Engineer: The target is a DUF600 domain-containing protein from Bacillaceae: MFSIEQIKYIYCSYEEGLISNDFFYNINGKIVERHKLNDALINVENKDDFSYDTSVVRQKAIVKIINEDIKEMIKLCKEYNREMPTEIKLVYDVKTNKLTTDYKYELVHTIDSDETASSVARRWFEQVKREHI

The starting nanobody, numbered sequentially, is: QVQLQESGGGLVQAGGSLRLSCAASGITLSDNNVAWYRQTPGKQRERIAIIGIGGRIRYVDSVKGRFTISRDDAKNTMYLQMNSLIPEDTAVYYCNLADFLLGGFGDFWGRGTQVTVSS

The two are predicted to dock like this:
Amino acid sequence: MFSIEQIKYIYCSYEEGLISNDFFYNINGKIVERHKLNDALINVENKDDFSYDTSVVRQKAIVKIINEDIKEMIKLCKEYNREMPTEIKLVYDVKTNKLTTDYKYELVHTIDSDETASSVARRWFEQVKREHI
Amino acid sequence: QVQLQESGGGLVQAGGSLRLSCAASGITLSDNNVAWYRQTPGKQRERIAIIGIGGRIRYVDSVKGRFTISRDDAKNTMYLQMNSLIPEDTAVYYCNLADFLLGGFGDFWGRGTQVTVSS
Repeated sequence: MFSIEQIKYIYCSYEEGLISNDFFYNINGKIVERHKLNDALINVENKDDFSYDTSVVRQKAIVKIINEDIKEMIKLCKEYNREMPTEIKLVYDVKTNKLTTDYKYELVHTIDSDETASSVARRWFEQVKREHI
Repeated sequence: QVQLQESGGGLVQAGGSLRLSCAASGITLSDNNVAWYRQTPGKQRERIAIIGIGGRIRYVDSVKGRFTISRDDAKNTMYLQMNSLIPEDTAVYYCNLADFLLGGFGDFWGRGTQVTVSS
């Protein structure tokens, strides 16, 4: 019997009305980009011959779901006269069902013309990867 | 598979106009943030106009008032109307997603379309 530990890291951005997201994973202690989940299965006992669907179609579907959730949050913030965060970092541990969130309300990537939401998300990925040695 | 194809470039005199097209397949443009970029030799690629998921449009100051980004959802095609062109607009123009996903599929660029503005 095998056990797979999975933690989802989701970066959401809403700066100046532009919605974007990106995500990556911790699979059994290995921090991996979303298209490289199966690299984390090396040296894991896998008697069901399990592999993740890392296809572009699957990844686009996940991006679409997250963007719809951001749209709903924008709508709720407007409805309740609450400020919408410009940045949301979500960490979800699938095994324990624990969610950790971190919000910012200032501009993060828009101030620097060389940065995008994706470049900020990649910096977070690299930071998490360094901390998870 | 995602493909974005630029067209409509050419040689134009200063003060003239061009309309660029970006035809998309394998992706629905209205579900994504999409943008026009341009690059001159020796310089970094610059994002000049963006149309977002919610229809929000942004321009950099150097093109504001002269360029218009638009999207035809029925044709899954994005456009850049370029008016009052100046020689400084000479560049290779690209269309792409405005925010890239982590990993190897979010950074695909087409060949671009050359715009040359003569004085």

Analyst: Every structure and binding outcome here is a computed prediction, not a measurement.

Engineer: What happens with I50L, R56N and R58N? Binder Ile50 rests on target Leu18, Arg56 lies against target Gly17 and Leu18, and Arg58 forms a salt bridge with target Glu16.

Analyst: The modelled interface deteriorates, and no reliable pose emerges. Asparagine is shorter than arginine and uncharged, so losing the salt bridge may contribute, though the substitutions can't be separated. The starting sequence remains the working design.

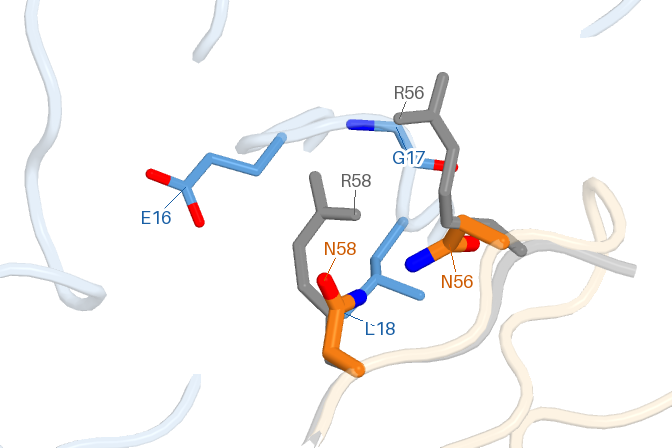
R58N and R56N overlaid on the earlier pose, with old side chains gray, new ones orange, and target Glu16, Gly17 and Leu18 blue. These views use one predicted model apiece and draw its polar contacts as dashes; a bond that most other predictions lack is treated as absent in the text.

Engineer: What about N33T, I53L, D99W and L102F? Binder Asn33 hydrogen-bonds to the backbone of target Ile19, Ile53 touches target Asn67, and Asp99 touches target Ser20. Leu102 bonds through its backbone to target Asp22 and nestles against Phe24, Ala121, Arg122 and Phe125.

Analyst: This is computed to be strongly unfavorable, with no trustworthy placement. Threonine may not reach the target backbone, and the new aromatic rings could crowd the interface.

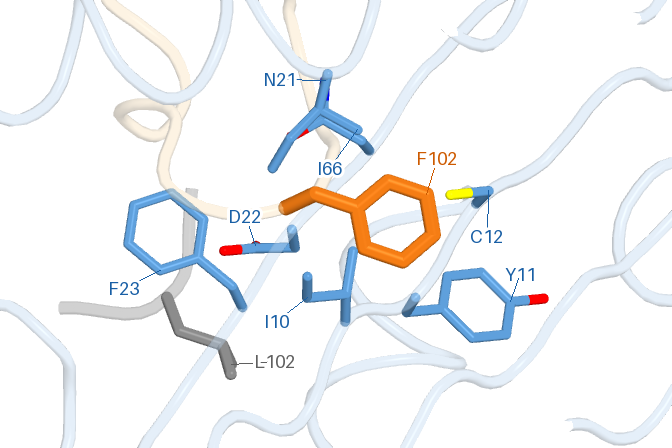
L102F overlaid on the earlier pose, near target Asn21, Asp22 and Phe23.

Engineer: Take D31A, R56N, R58Y and F105Y. Binder Asp31 pairs with target Lys64, the arginines meet the target from Glu16 to Leu18, and Phe105 contacts target Arg34, Val56 and Gln59.

Analyst: The modelled interface deteriorates sharply, and the binder's position becomes uncertain. Giving up the charge pairs with target Lys64 and Glu16 together is a plausible cause.

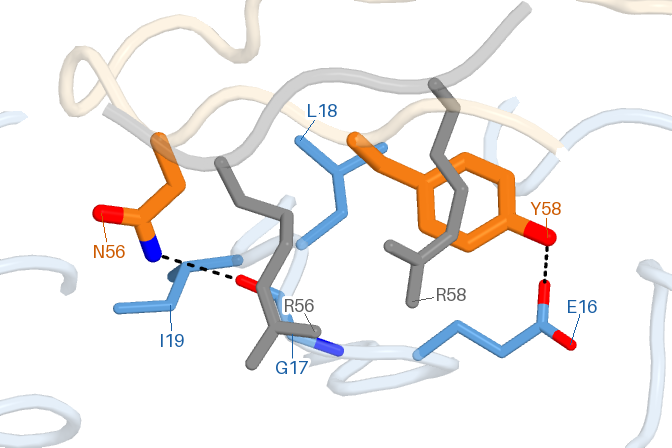
R58Y and R56N beside target Glu16, Gly17, Leu18 and Ile19.

Engineer: And G26W with G54L? Neither binder glycine keeps a consistent contact with the target.

Analyst: The modelled interface improves, making this the working design. Binder Leu54 settles against target Ile19 and Lys71, while Trp26 makes a backbone hydrogen bond to target Lys60. The pose moves: binder Gly103 gains a backbone bond to target His35, and Leu102 leaves target Asp22 and Ala121. Leucine probably covers nonpolar surface that glycine left bare, though either substitution could drive the gain.

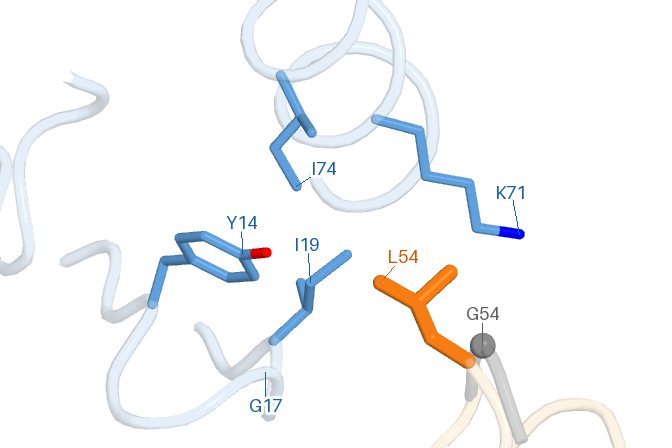
G54L among target Tyr14, Ile19, Lys71 and Ile74.

Engineer: How do I27L, N33D, D99E and L102V fare? Binder Ile27 grazes target Lys60, Asn33 bonds to target Ile19, Asp99 touches target Ser20, and Leu102 now rests on target Val56.

Analyst: Conservative as they look, the set is computed to be highly unfavorable and yields no dependable pose. Aspartate lacks asparagine's amide donor, which could matter if the partner on target Ile19 is the carbonyl oxygen.

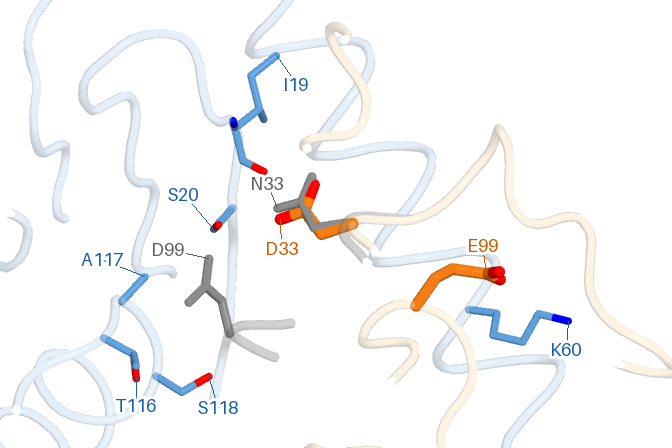
D99E and N33D overlaid on the earlier pose, near target Ile19, Ser20 and Ser118.

Engineer: Suppose N33D comes with L54R and F100Y. Binder Asn33 has its bond to target Ile19, Leu54 covers target Ile19 and Lys71, and Phe100 touches target Ser118.

Analyst: The modelled interface deteriorates greatly, leaving no convincing arrangement. N33D is again a suspect, but arginine would also bring positive charge toward target Lys71.

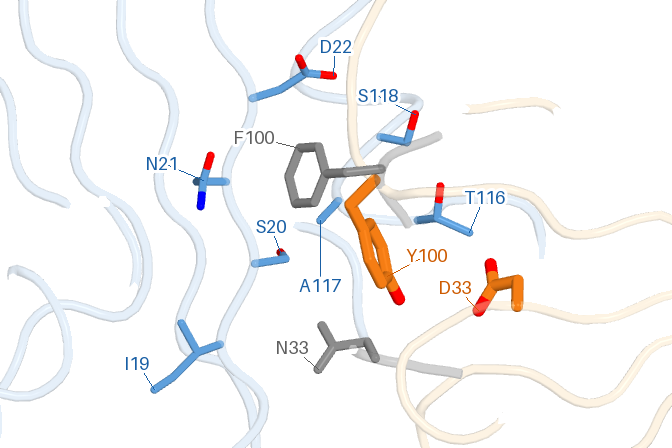
F100Y and N33D near target Ile19, Ser20 and Ser118.

Engineer: What of A98E, G103R and F105Y? Binder Gly103 has its backbone bond to target His35, while Ala98 and Phe105 have no persistent contacts in this pose.

Analyst: These are computed to be favorable and enter the working design. In a shifted pose, binder Arg103 forms a salt bridge with target Asp22, bonds through its backbone to Gln59, and lies against His35 and the like-charged Arg34. Binder Tyr105 meets target Ser55 and Val56, Glu98 brushes target Thr116, and Asp99 bonds to the backbone of target Ser118. The new charge pair may explain the gain, but it isn't isolated.

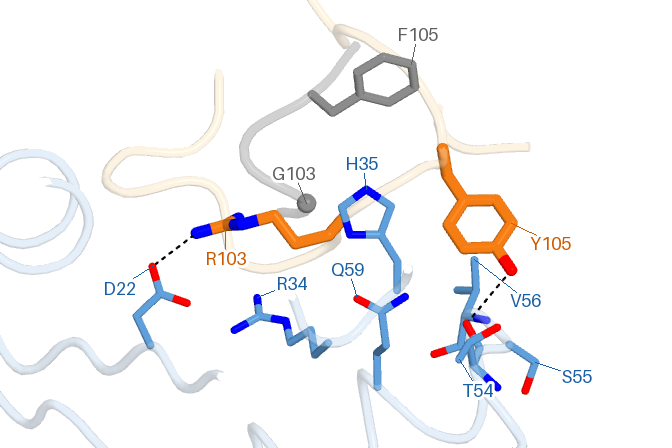
F105Y and G103R near target Asp22, His35 and Val56, with the old binder overlaid on the new pose.

Engineer: Consider W26G, R56I, I57S and Y105F. Binder Trp26 only skims target Lys60, Arg56 lies on target Gly17 and Leu18, Ile57 has no regular partner, and Tyr105 touches target Ser55 and Val56.

Analyst: The modelled interface improves, so all four carry into the working design. Binder Phe105 sits against target His35, Val56 and Gln59, and Ile56 touches target Gly17. Gly26 and Ser57 make no lasting contact, but binder Ile27 now rests on target Val56 and Lys60, and Thr28's backbone bonds to that lysine. Binder Leu101 loses a backbone bond to target Arg34, and Arg103 leaves target His35. Removing the tryptophan may let CDR1 settle closer.

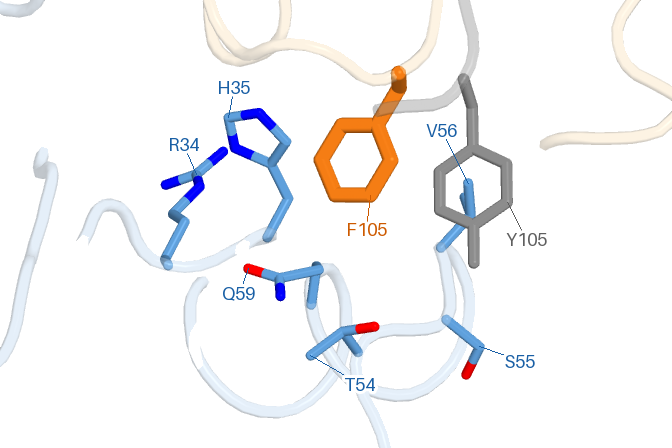
Y105F among target His35, Ser55, Val56 and Gln59.

Engineer: What do G52N, L54F and L102D do? Binder Gly52 just reaches target Leu18, Leu54 rests on target Ile19, and Leu102 now lacks a stable contact.

Analyst: They are computed to be very unfavorable, and the pose is unresolved. There may be little room for a side chain at binder position 52, or for a ring at 54.

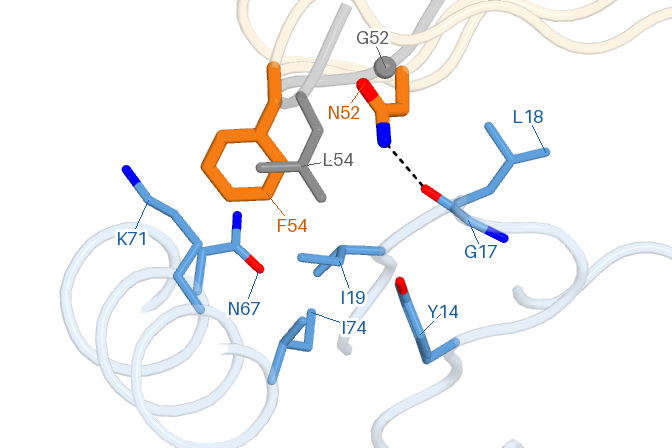
L54F and G52N near target Leu18, Ile19 and Lys71.

Engineer: How about N32Y with R58E? Binder Asn32 hydrogen-bonds to target Lys60. Arg58 bonds to the backbone of target Glu16 and lies against Glu16, Leu18 and Ile111.

Analyst: Here the modelled interface deteriorates. Binder Glu58 sits near target Glu16, where it is probably repelled. Tyr32 bonds to the backbone of target Lys60 and touches Val63, but the pose shifts. Despite some new contacts elsewhere, binder Ile27 leaves target Val56, and Thr28 and Ser30 lose their backbone bonds to target Lys60.

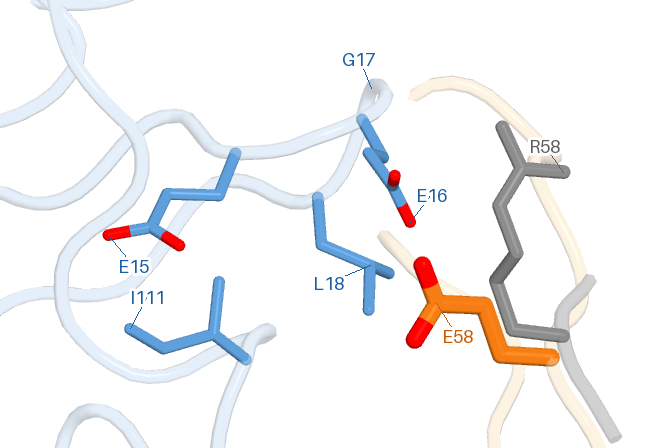
R58E near target Glu15, Glu16, Leu18 and Ile111.

Engineer: Now I50Y, G52Y and F105V. Binder Ile50 contacts target Leu18 and Ile111, Gly52 grazes that leucine, and Phe105 meets target His35, Val56 and Gln59.

Analyst: A large deterioration of the modelled interface follows, without a credible pose. Two tyrosines may be too bulky beside target Leu18, though the valine's share is unclear.

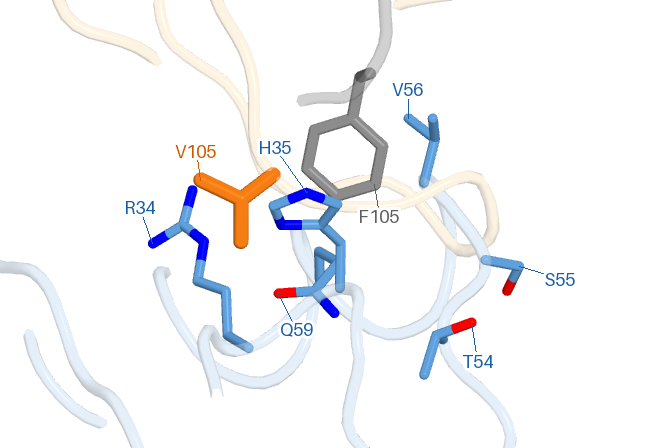
F105V overlaid on the earlier pose, near target His35, Val56 and Gln59.

Engineer: What about N32W, N33H, R103Q and F105Y? Binder Asn32 and Asn33 bond to target Lys60 and Ile19 respectively, Arg103 pairs with target Asp22 near Arg122, and Phe105 keeps the contacts just described.

Analyst: The combination is computed to be strongly unfavorable, with no settled placement. Glutamine can't form the salt bridge, and rings may disrupt the asparagines' hydrogen bonds. Binder Tyr105 is a weaker suspect, having appeared in an earlier working design.

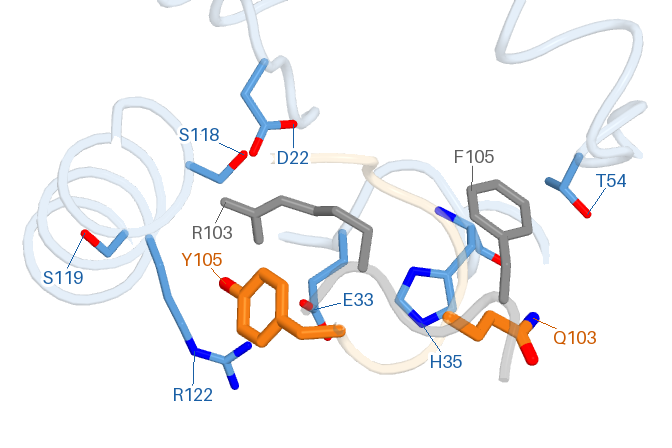
R103Q and F105Y overlaid on the earlier pose, near target Asp22, His35 and Arg122.

Engineer: And N33F, I56A and D99S? Binder Asn33 bonds to target Ile19, Ile56 touches target Gly17, and Asp99's backbone bonds to target Arg34.

Analyst: The modelled interface deteriorates severely, and no pose is reliable. Phenylalanine's side chain can't replace asparagine's hydrogen bond, which may contribute.

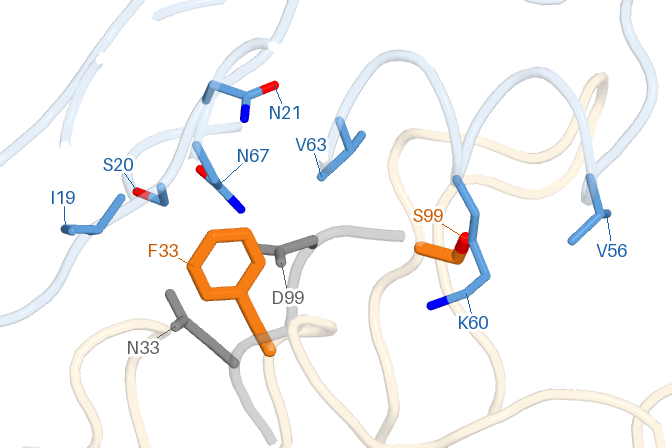
D99S and N33F overlaid on the earlier pose, near target Ile19, Ser20 and Val63.

Engineer: Take I56K, L101T, L102M and F105V. Binder Ile56 touches target Gly17, neither leucine has a steady partner, and Phe105 lies against target His35, Val56 and Gln59.

Analyst: The modelled interface is essentially unchanged, and the working design stays. Binder Lys56 still touches target Gly17, while Val105 keeps only target Val56. Thr101 gains target Val63 and a backbone bond to Arg34, and Met102 reaches target Val56 and Lys60. These gains may offset the lost contacts, which include those of binder Ile27 and Thr28. Valine at 105 is thus tolerated in this company.

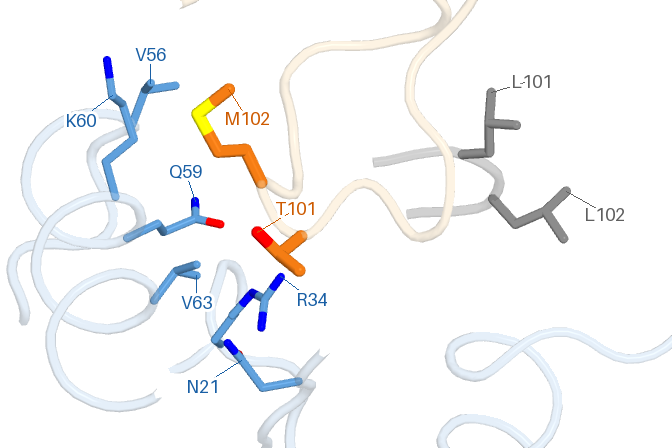
L101T and L102M near target Arg34, Val56, Lys60 and Val63, with the old binder overlaid on the new pose.

Engineer: What follows from R58A, R103H and F105Y? Binder Arg58 spans target Glu16, Leu18 and Ile111, Arg103 pairs with target Asp22, and Phe105 meets target His35, Val56 and Gln59.

Analyst: This mutant is computed to be unfavorable. Binder Ala58 loses touch with the target, and His103 offers target Asp22 a hydrogen bond instead of a salt bridge. Tyr105 adds bonds to target Gln59 and the Thr54 backbone, apparently too little to compensate. Binder Ile27 also leaves target Val56, and Thr28 and Ser30 release target Lys60.

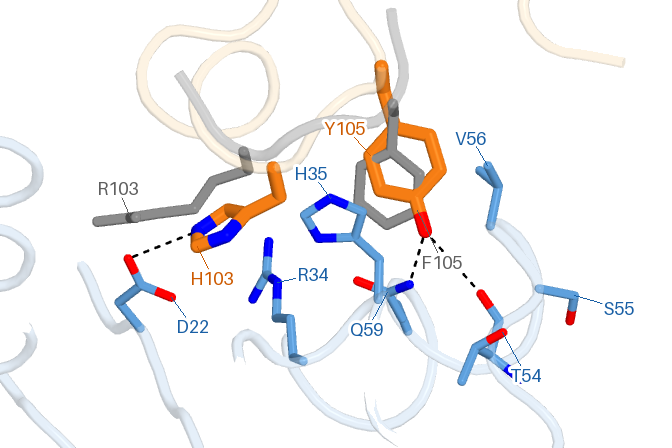
F105Y and R103H near target Asp22, Arg34, Thr54 and Gln59.

Engineer: And I56M with Y59V? Binder Ile56 touches target Gly17, and Tyr59 brushes target Ile111 and Asp112.

Analyst: The modelled interface deteriorates. Binder Met56 keeps target Gly17 and Val59 still grazes target Ile111, so local contacts explain little. Farther away, binder Leu101 gains target Val63, but Ile27, Thr28 and Ser30 suffer the same losses as in the previous mutant.

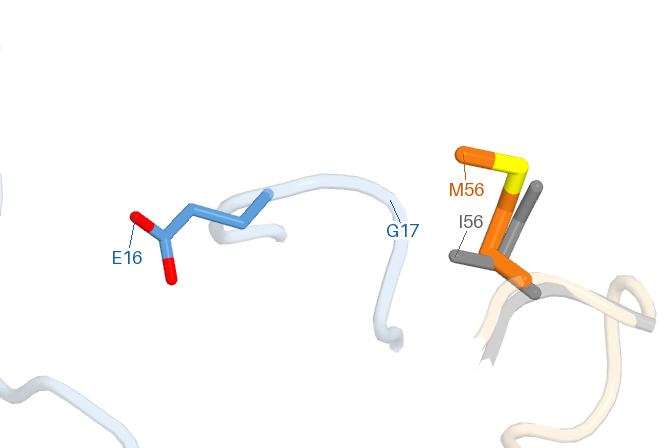
I56M beside target Glu16 and Gly17.

Engineer: Which design comes out best overall?

Analyst: The one carrying G54L, R56I, I57S, A98E and G103R. It is predicted to be far better than the start, with moderate confidence in its interface: QVQLQESGGGLVQAGGSLRLSCAASGITLSDNNVAWYRQTPGKQRERIAIIGILGISRYVDSVKGRFTISRDDAKNTMYLQMNSLIPEDTAVYYCNLEDFLLRGFGDFWGRGTQVTVSS

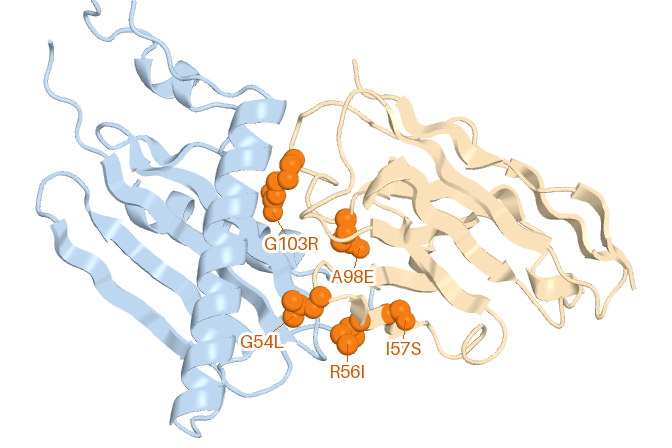
The final complex, with the target pale blue, the binder pale orange, and side chains that differ from the start as orange spheres.

Engineer: What does this target want from a binder?

Analyst: Along the target's Glu16 to Ile19 stretch, the predictions favor binder Asn33 for its bond to the Ile19 backbone and Arg58 for its reach across Glu16, Leu18 and Ile111. Every mutant replacing either fares worse, though always alongside other substitutions. Around them, aliphatic binder residues suit the target's nonpolar surface: Ile50 on Leu18 and Ile111, and Ile53 and Leu54 on Ile19.

On the target helix, they favor binder Asp31 opposite Lys64, with Ile27 against Lys60 and the backbones of Thr28 and Ser30 and the amide of Asn32 bonding to that lysine. In CDR3, they favor positive Arg103 opposite target Asp22 and a hydrophobic residue at 105, here phenylalanine, against target Val56. Binder positions 56, 101 and 102 appear more flexible.

With the caution that no substitution stands alone, the predictions argue against negative charge at binder position 58, added bulk at 50 and 52, and changes that loosen CDR1 from target Lys60 without adding enough elsewhere.